The target was a BLUF domain-containing protein from Comamonadaceae, possibly a single domain of it: MLKRLIYGSRAVDANSTNLRAILTASRIGNPKAGITGALCLLDGVYMQYLEGDECAVEALYARIEVDARHRAPVVLDRTFIAVREFPEWSMALLAWDERIKAIMGLHGLRPPGSTPRDIAPDHAAAFFRALAATPNWVSL

The starting design was a minibinder of 74 residues: SKEKEEVRKLLDKIKDLFENPLKTKEEKEEQKRFSKMTLELALIIIEDWGVEGAEEFREELMKEFDEVAEKALS

Backbone model:
Amino acid sequence: MLKRLIYGSRAVDANSTNLRAILTASRIGNPKAGITGALCLLDGVYMQYLEGDECAVEALYARIEVDARHRAPVVLDRTFIAVREFPEWSMALLAWDERIKAIMGLHGLRPPGSTPRDIAPDHAAAFFRALAATPNWVSL
Amino acid sequence: SKEKEEVRKLLDKIKDLFENPLKTKEEKEEQKRFSKMTLELALIIIEDWGVEGAEEFREELMKEFDEVAEKALS
């Protein structure tokens, strides 16, 4: 049973304490569970797209949710899926430009001061698909 | 290492984005802010993955980023 989970939080800046806490929680589960996905940091909105076995994805998010170093993560999408959308992406990062700014606007993210809740309802997966269609990604 | 090569590619893409002569000062400041956050995130990830020499690599690439951004905004 494959599941997609997209969550976001407001990252005031790229300070290493907050990012390391998020990455530590993500990394503990990913190597053992075969989780694929993507991570983006856009105008202070941190978002992570996770896909994999249902139990693995839910366990990873449960660790993220209780980590005292996270800034109240918000679930934006939580859906059973038939196939992985990003099977080759253990961690993909996005290089920002005006194309990305336009996509942000179409999905409700209006810099400055955007928050995860600014994404239009039920649009989180469409947002990641729009970003994935751009040449702006680097896969680590 | 492969991880360092991929982060270098990210920095190269960022450098290309600063070379657009039609960007306003405000657009360049915006580009700097988002690009710095993304580059820092990439560098933190490879350091947490235990890539050899990642701390020195982070210092090198952040210095290079700062120089490119400063030149673009001057």

The site centred on a hydrophobic patch of the target, including L23, L39, L41 and L93, bordered by R20, R27, D43 and W96. The binder laid its second helix across this patch, while its first helix reached toward the target's C-terminus. All the structures and binding effects here, however believable, were computed and never measured.

## Step 1: Position 23

We began with K to R at position 23, in a binder loop, where lysine formed a salt bridge with target E98. Were the binder to take on this mutation, the predicted result would be essentially no change in binding. Arginine kept the charge and the bridge, and the starting design remained our baseline.

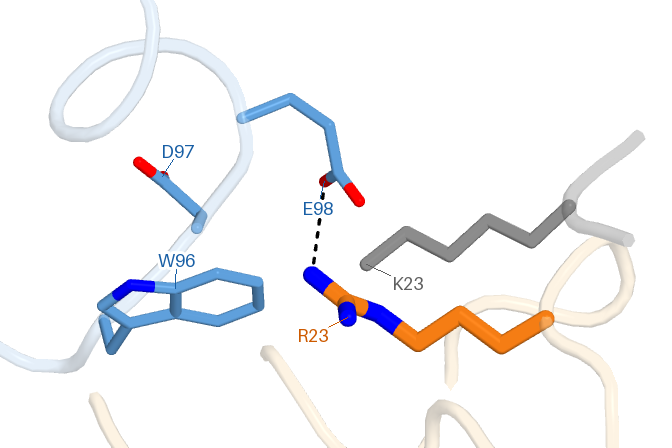
K to R at position 23, with the old side chain gray, the new one orange, and target W96, D97 and E98 blue. The close-ups each come from a single predicted structure, whose polar contacts are dashed; the text follows the consensus of the predictions, so the two can differ.

## Step 2: Positions 34, 41 and 49

Next came three second-helix mutations: F to G at position 34, L to M at 41 and W to Y at 49. The old residues touched target W96, L23 and R27 respectively, among others. By the model's reckoning, this variant was about as good a binder as the baseline, which stayed. Glycine gave up the ring's packing, but the binder shifted and found other contacts, perhaps compensating.

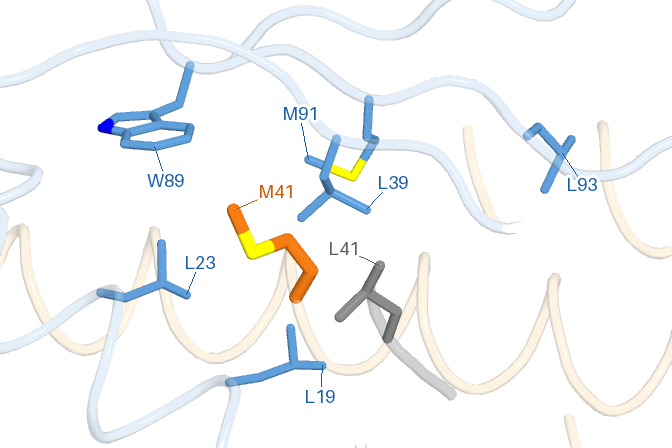
L to M at position 41, with target L19, L23, L39, M91 and L93.

## Step 3: Positions 10 and 47

L to A at position 10 shortened a first-helix residue touching target A95 and V138, and E to D at 47 shortened the salt-bridge partner of target R20. The complex was predicted to hold about as tightly as the baseline, so neither was kept. The A95 contact and the bridge disappeared, possibly offset by a hydrogen bond from binder D48 to target T24.

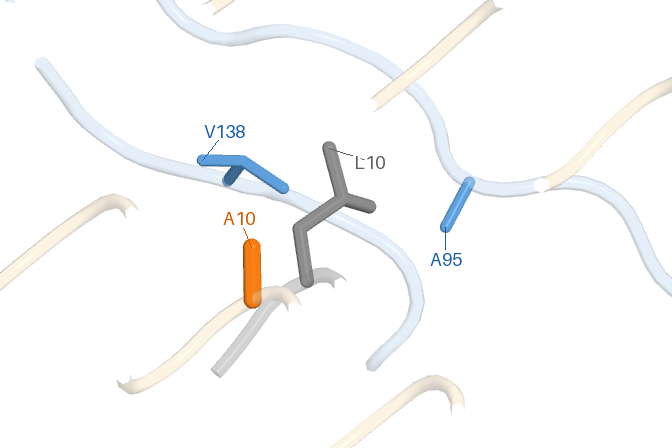
L to A at position 10, with target A95 and V138.

## Step 4: Position 49

Now W to Y at position 49 came alone. Tryptophan had rested against target R27, M91 and L140. The binder with tyrosine was expected to bind more avidly, and it became the baseline. Tyrosine stayed against R27 and hydrogen-bonded to the L140 backbone, while binder D48 reached target T24. A smaller, polar ring may have suited this edge of the site.

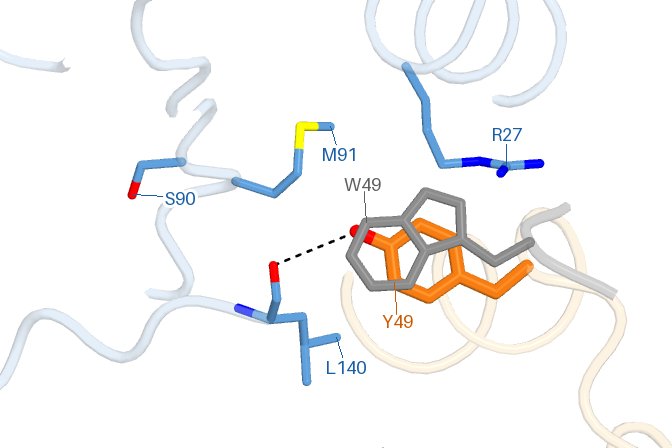
W to Y at position 49, with target R27, M91 and L140.

## Step 5: Positions 42 and 44

We then looked at A to V at position 42 and I to E at 44, which had touched target L93 and R20 respectively. The predicted call was reduced binding, and both were dropped. The binder shifted, valine met target L140, and glutamate found no lasting partner. Either added bulk or a charge beside the hydrophobic patch could have been responsible.

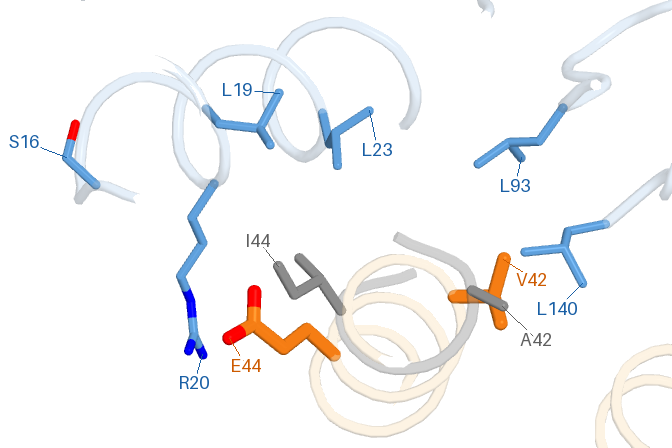
I to E at position 44 and A to V at 42, with target R20, L23, L93 and L140.

## Step 6: Position 34

F to P at position 34 replaced a ring lying against target D43 and W96. Were the binder to take this on, the predicted result would be a large loss of binding, so phenylalanine stayed. The variant could not be placed reliably on the target. Proline lacks a backbone amide hydrogen and probably disrupted the main binding helix.

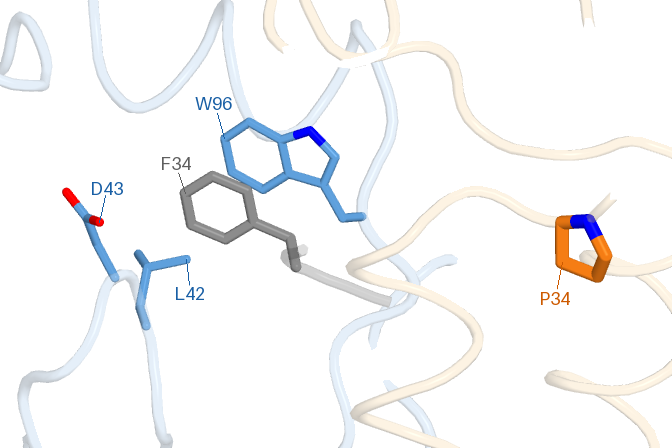
F to P at position 34, overlaid on the earlier design's pose, with target L42, D43 and W96.

## Step 7: Positions 35 and 49

This step paired S to T at position 35, which grazed target W96, with Y to H at 49, which met target R27 and L140. By the model's reckoning, the variant roughly matched the baseline, which stood. Threonine still only grazed W96. Histidine kept the R27 contact without the L140 hydrogen bond, suggesting that bond was dispensable.

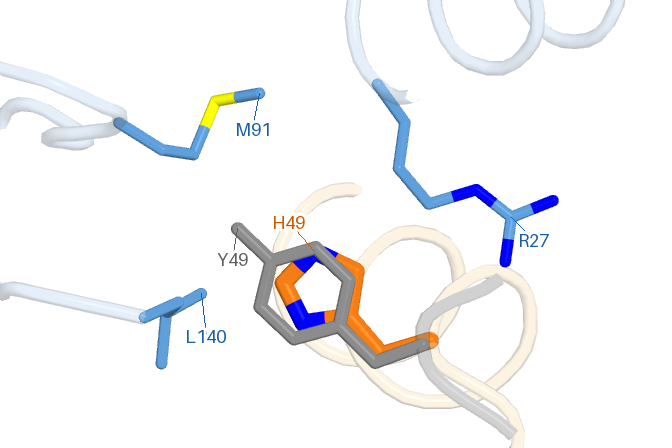
Y to H at position 49, with target R27, M91 and L140.

## Step 8: Positions 37, 48 and 61

Here we had M to E at position 37, D to K at 48 and L to V at 61. Methionine touched target L41, aspartate bonded to target T24 and R27, and the third-helix leucine had no steady target contact. The complex was predicted to bind more tightly, and all three entered the baseline.

Glutamate hydrogen-bonded to the backbone of target D43 and G44, while lysine sat near the like-charged target R20. Carboxylates pair well with exposed loop amides, making glutamate the likeliest contributor, although this step did not isolate it.

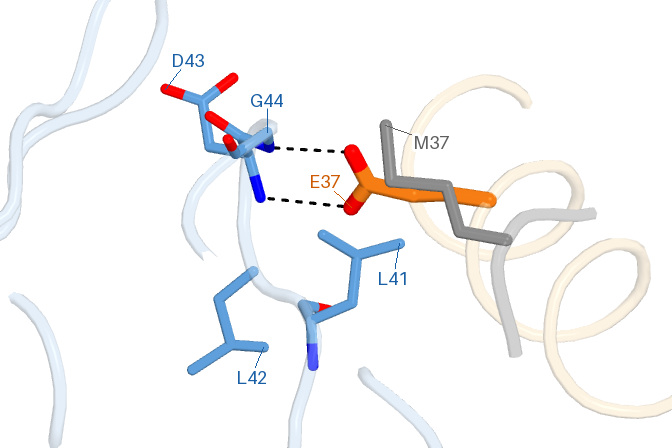
M to E at position 37, with target L41, L42, D43 and G44.

## Step 9: Positions 6 and 37

E to D at position 6, which brushed the target's C-terminus, came with E to W at 37, which held the loop at target D43 and G44. This binder was expected to bind far less avidly than the baseline and was discarded. Aspartate's contacts were unchanged. Tryptophan touched target L41 and D43 but lost the hydrogen bonds, the likelier cause.

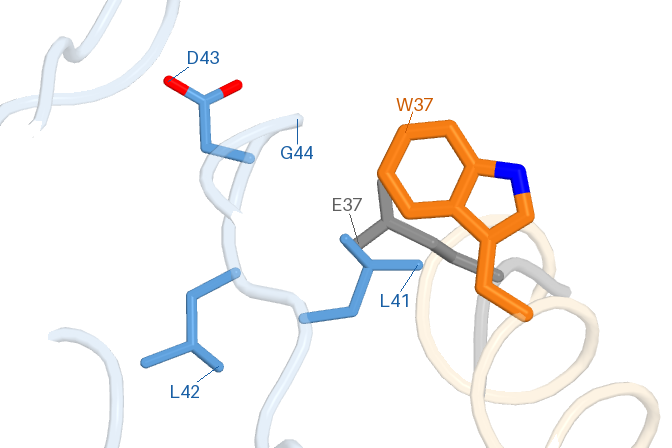
E to W at position 37, with target L41, D43 and G44.

## Step 10: Positions 41 and 48

Next we looked at L to F at position 41 and K to D at 48. Leucine sat in the hydrophobic patch, and lysine lay against target R20 and L23. The predicted call was greatly enhanced binding, and both were carried forward.

Phenylalanine nestled among target L23, L39, C40, L41, Y46 and L93. The restored aspartate regained its hydrogen bond to target T24 and its salt bridge with target R27. Fuller packing and better-matched charge may both have helped.

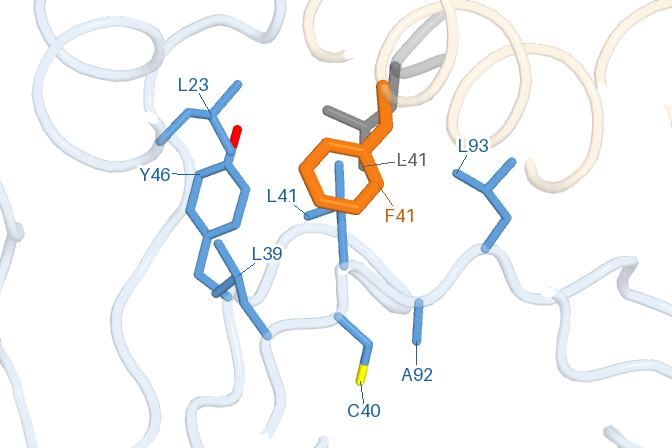
L to F at position 41, with target L23, L39, C40, L41, Y46 and L93.

## Step 11: Positions 38, 41 and 44

The mutations were T to L at position 38, F to V at 41 and I to M at 44. Threonine had bonded to the target's L94 backbone, phenylalanine filled the patch, and isoleucine's contacts included target L19 and L23. Were the binder to adopt all three, predicted binding would fall sharply, so none was kept. The hydrogen bond vanished, valine reached only target L41, and methionine met target L19 and R20. Any of these could have contributed.

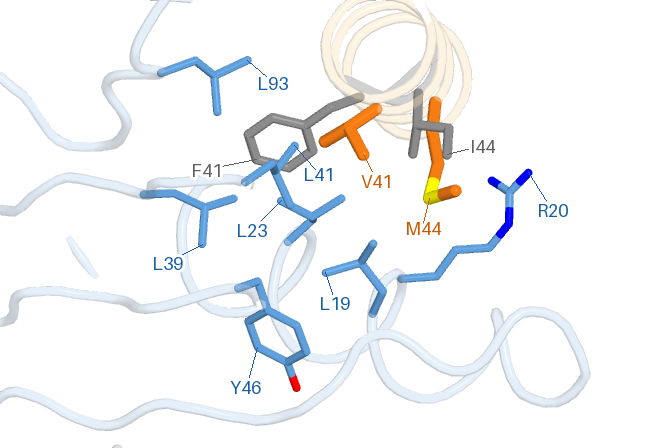
F to V at position 41 and I to M at 44, with target L19, R20, L23, L41 and L93.

## Step 12: Alanine at position 41

F to A at position 41, on its own, removed the ring spanning target L23, Y46 and L93. By the model's reckoning, this was a weaker binder than the baseline, and it was dropped. Alanine touched only L93, presumably leaving the patch underfilled.

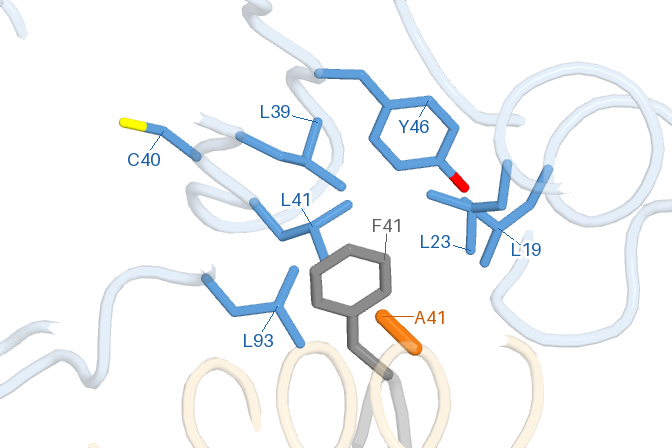
F to A at position 41, with target L23, L39, Y46 and L93.

## Step 13: Glycine at position 41

F to G at position 41 removed that same side chain entirely. The complex was predicted to bind less tightly, and the baseline stood. Glycine scarcely reached target L41, and binder T38 lost its packing against target L93. Missing hydrophobic bulk again seemed the likely reason.

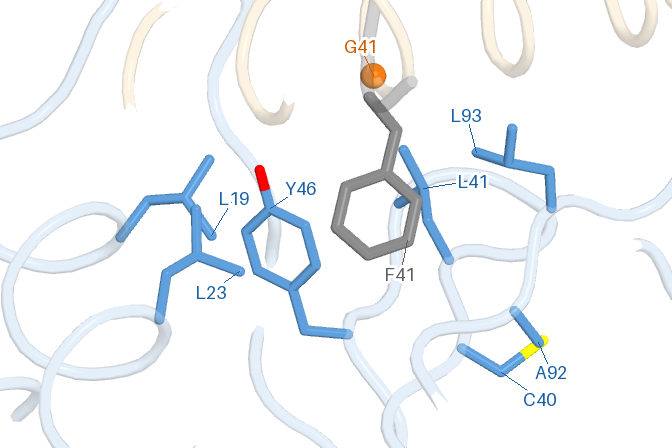
F to G at position 41, with target L23, L41, Y46 and L93.

## Step 14: Position 37

E to H at position 37 changed only the residue bonded to target D43 and G44. This binder was expected to bind less avidly than the baseline, so glutamate stayed. Histidine made neither bond and merely brushed target L41, supporting the idea that the loop bonds mattered.

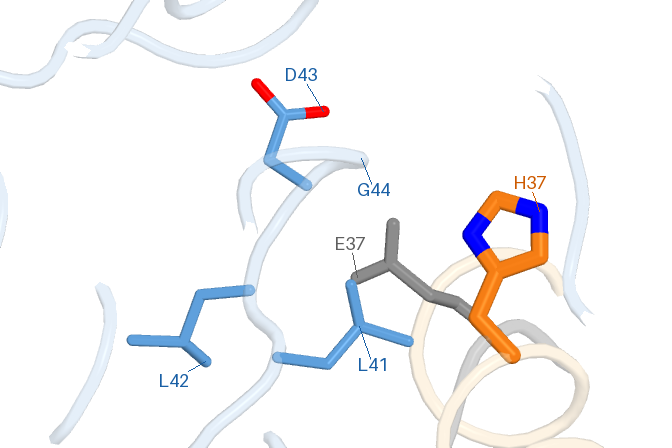
E to H at position 37, with target L41, D43 and G44.

## Step 15: Positions 17, 37 and 41

We looked at L to Q at position 17, beside target D97, together with E to M at 37 and F to L at 41, which returned the loop and patch positions to their starting residues. The predicted call was greatly reduced binding, and the baseline held. Glutamine still touched D97, but methionine lost the loop bonds and leucine covered less of the patch, which pointed toward the reversions.

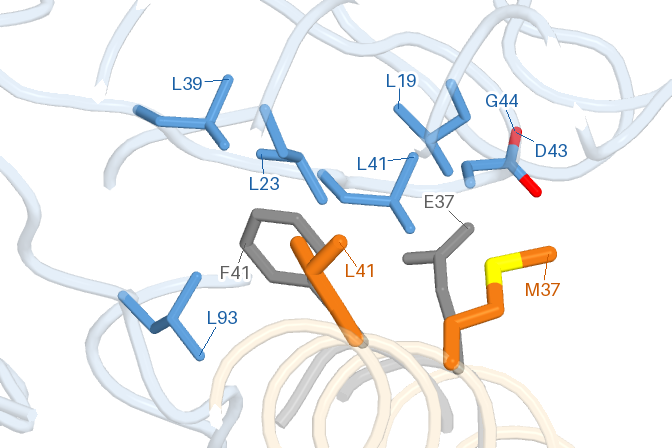
F to L at position 41 and E to M at 37, with target L23, L41, D43, G44 and L93.

## Step 16: Positions 16, 31 and 34

Then came D to N at position 16, Q to K at 31 and F to G at 34. Aspartate had no steady target partner, glutamine bonded to the target's W96 backbone, and phenylalanine touched target L42, D43, W96 and P111. Were the binder to take these on, the predicted result would be much weaker binding, so they were set aside.

Those contacts nearly all disappeared, as did the bridge from binder R33 to target D43. Glycine had been tolerated in different company in step 2, so it could not be blamed alone.

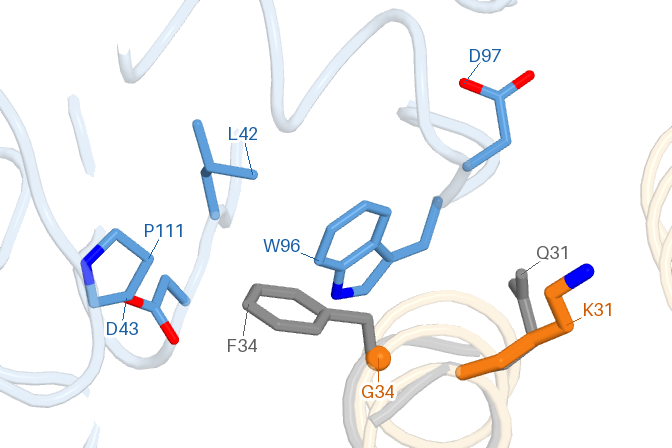
F to G at position 34 and Q to K at 31, with target L42, D43, W96 and P111.

## Step 17: Positions 3, 6 and 37

E to L at position 3 and E to R at 6, both beside target L140, accompanied E to S at 37, the loop's partner. By the model's reckoning, the variant was weaker than the baseline and was not kept. Leucine and arginine touched L140, while binder Y49 lost hold of it. Serine made no loop bonds, probably being too short.

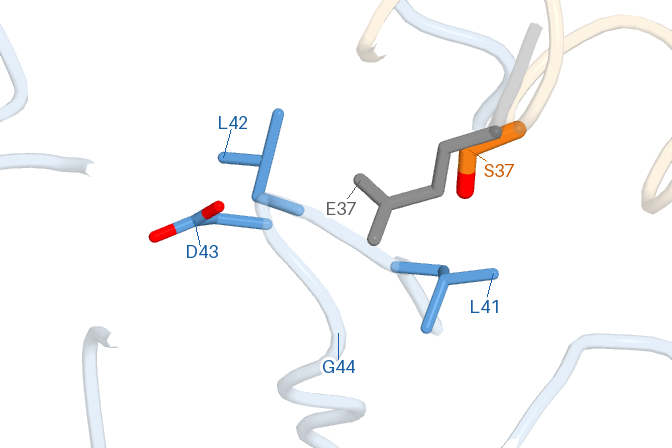
E to S at position 37, with target L41, D43 and G44.

## Step 18: Positions 37 and 58

E to H at position 37 again replaced the loop's partner, now with R to Y at 58, a third-helix residue grazing target N15. The complex was predicted to bind far less tightly, and the baseline stayed. Histidine touched target D43 and bonded to the backbone of target G44, while tyrosine made no steady contact. These contacts did not explain why the pair fared worse than histidine alone.

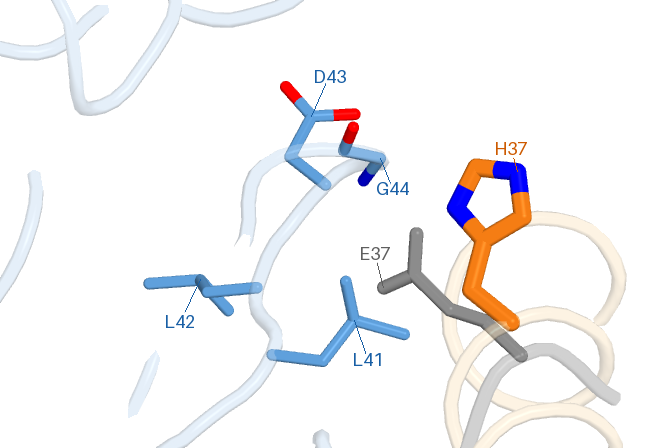
E to H at position 37, with target L41, L42, D43 and G44.

## What the target wanted

The best design overall was the baseline from step 10: SKEKEEVRKLLDKIKDLFENPLKTKEEKEEQKRFSKETLEFALIIIEDYGVEGAEEFREEVMKEFDEVAEKALS

It carried M to E at position 37, L to F at 41, W to Y at 49 and L to V at 61. Its interface was modelled confidently, and its predicted binding was far better than the starting design's.

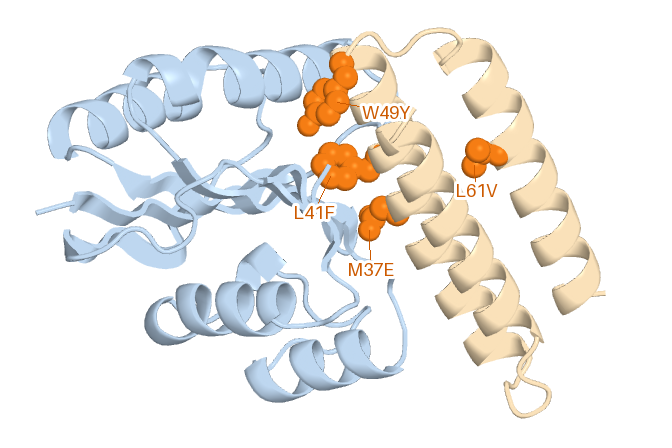
The final complex, with the target pale blue, the binder pale orange, and side chains that differ from the start as orange spheres.

The predictions favored a binder whose second helix carried most of the interface. At binder position 41 they favored a large aromatic side chain filling the hydrophobic patch, and at 37 a glutamate reaching the backbone of target D43 and G44. At 49 they preferred tyrosine to tryptophan, with histidine apparently tolerated.

Other preferences were less certain, because the mutations came in groups. The best binder kept D48 facing target T24 and R27, Q31 and T38 bonding to the target's backbone, F34 against target W96, and hydrophobic A42 and I44 along the patch. Its V61 was never tested alone.

The predictions argued against proline at binder position 34, small residues at 41, and trading away the glutamate at 37. Above all, they favored an intact helix with a well-filled hydrophobic centre and polar partners at its rim.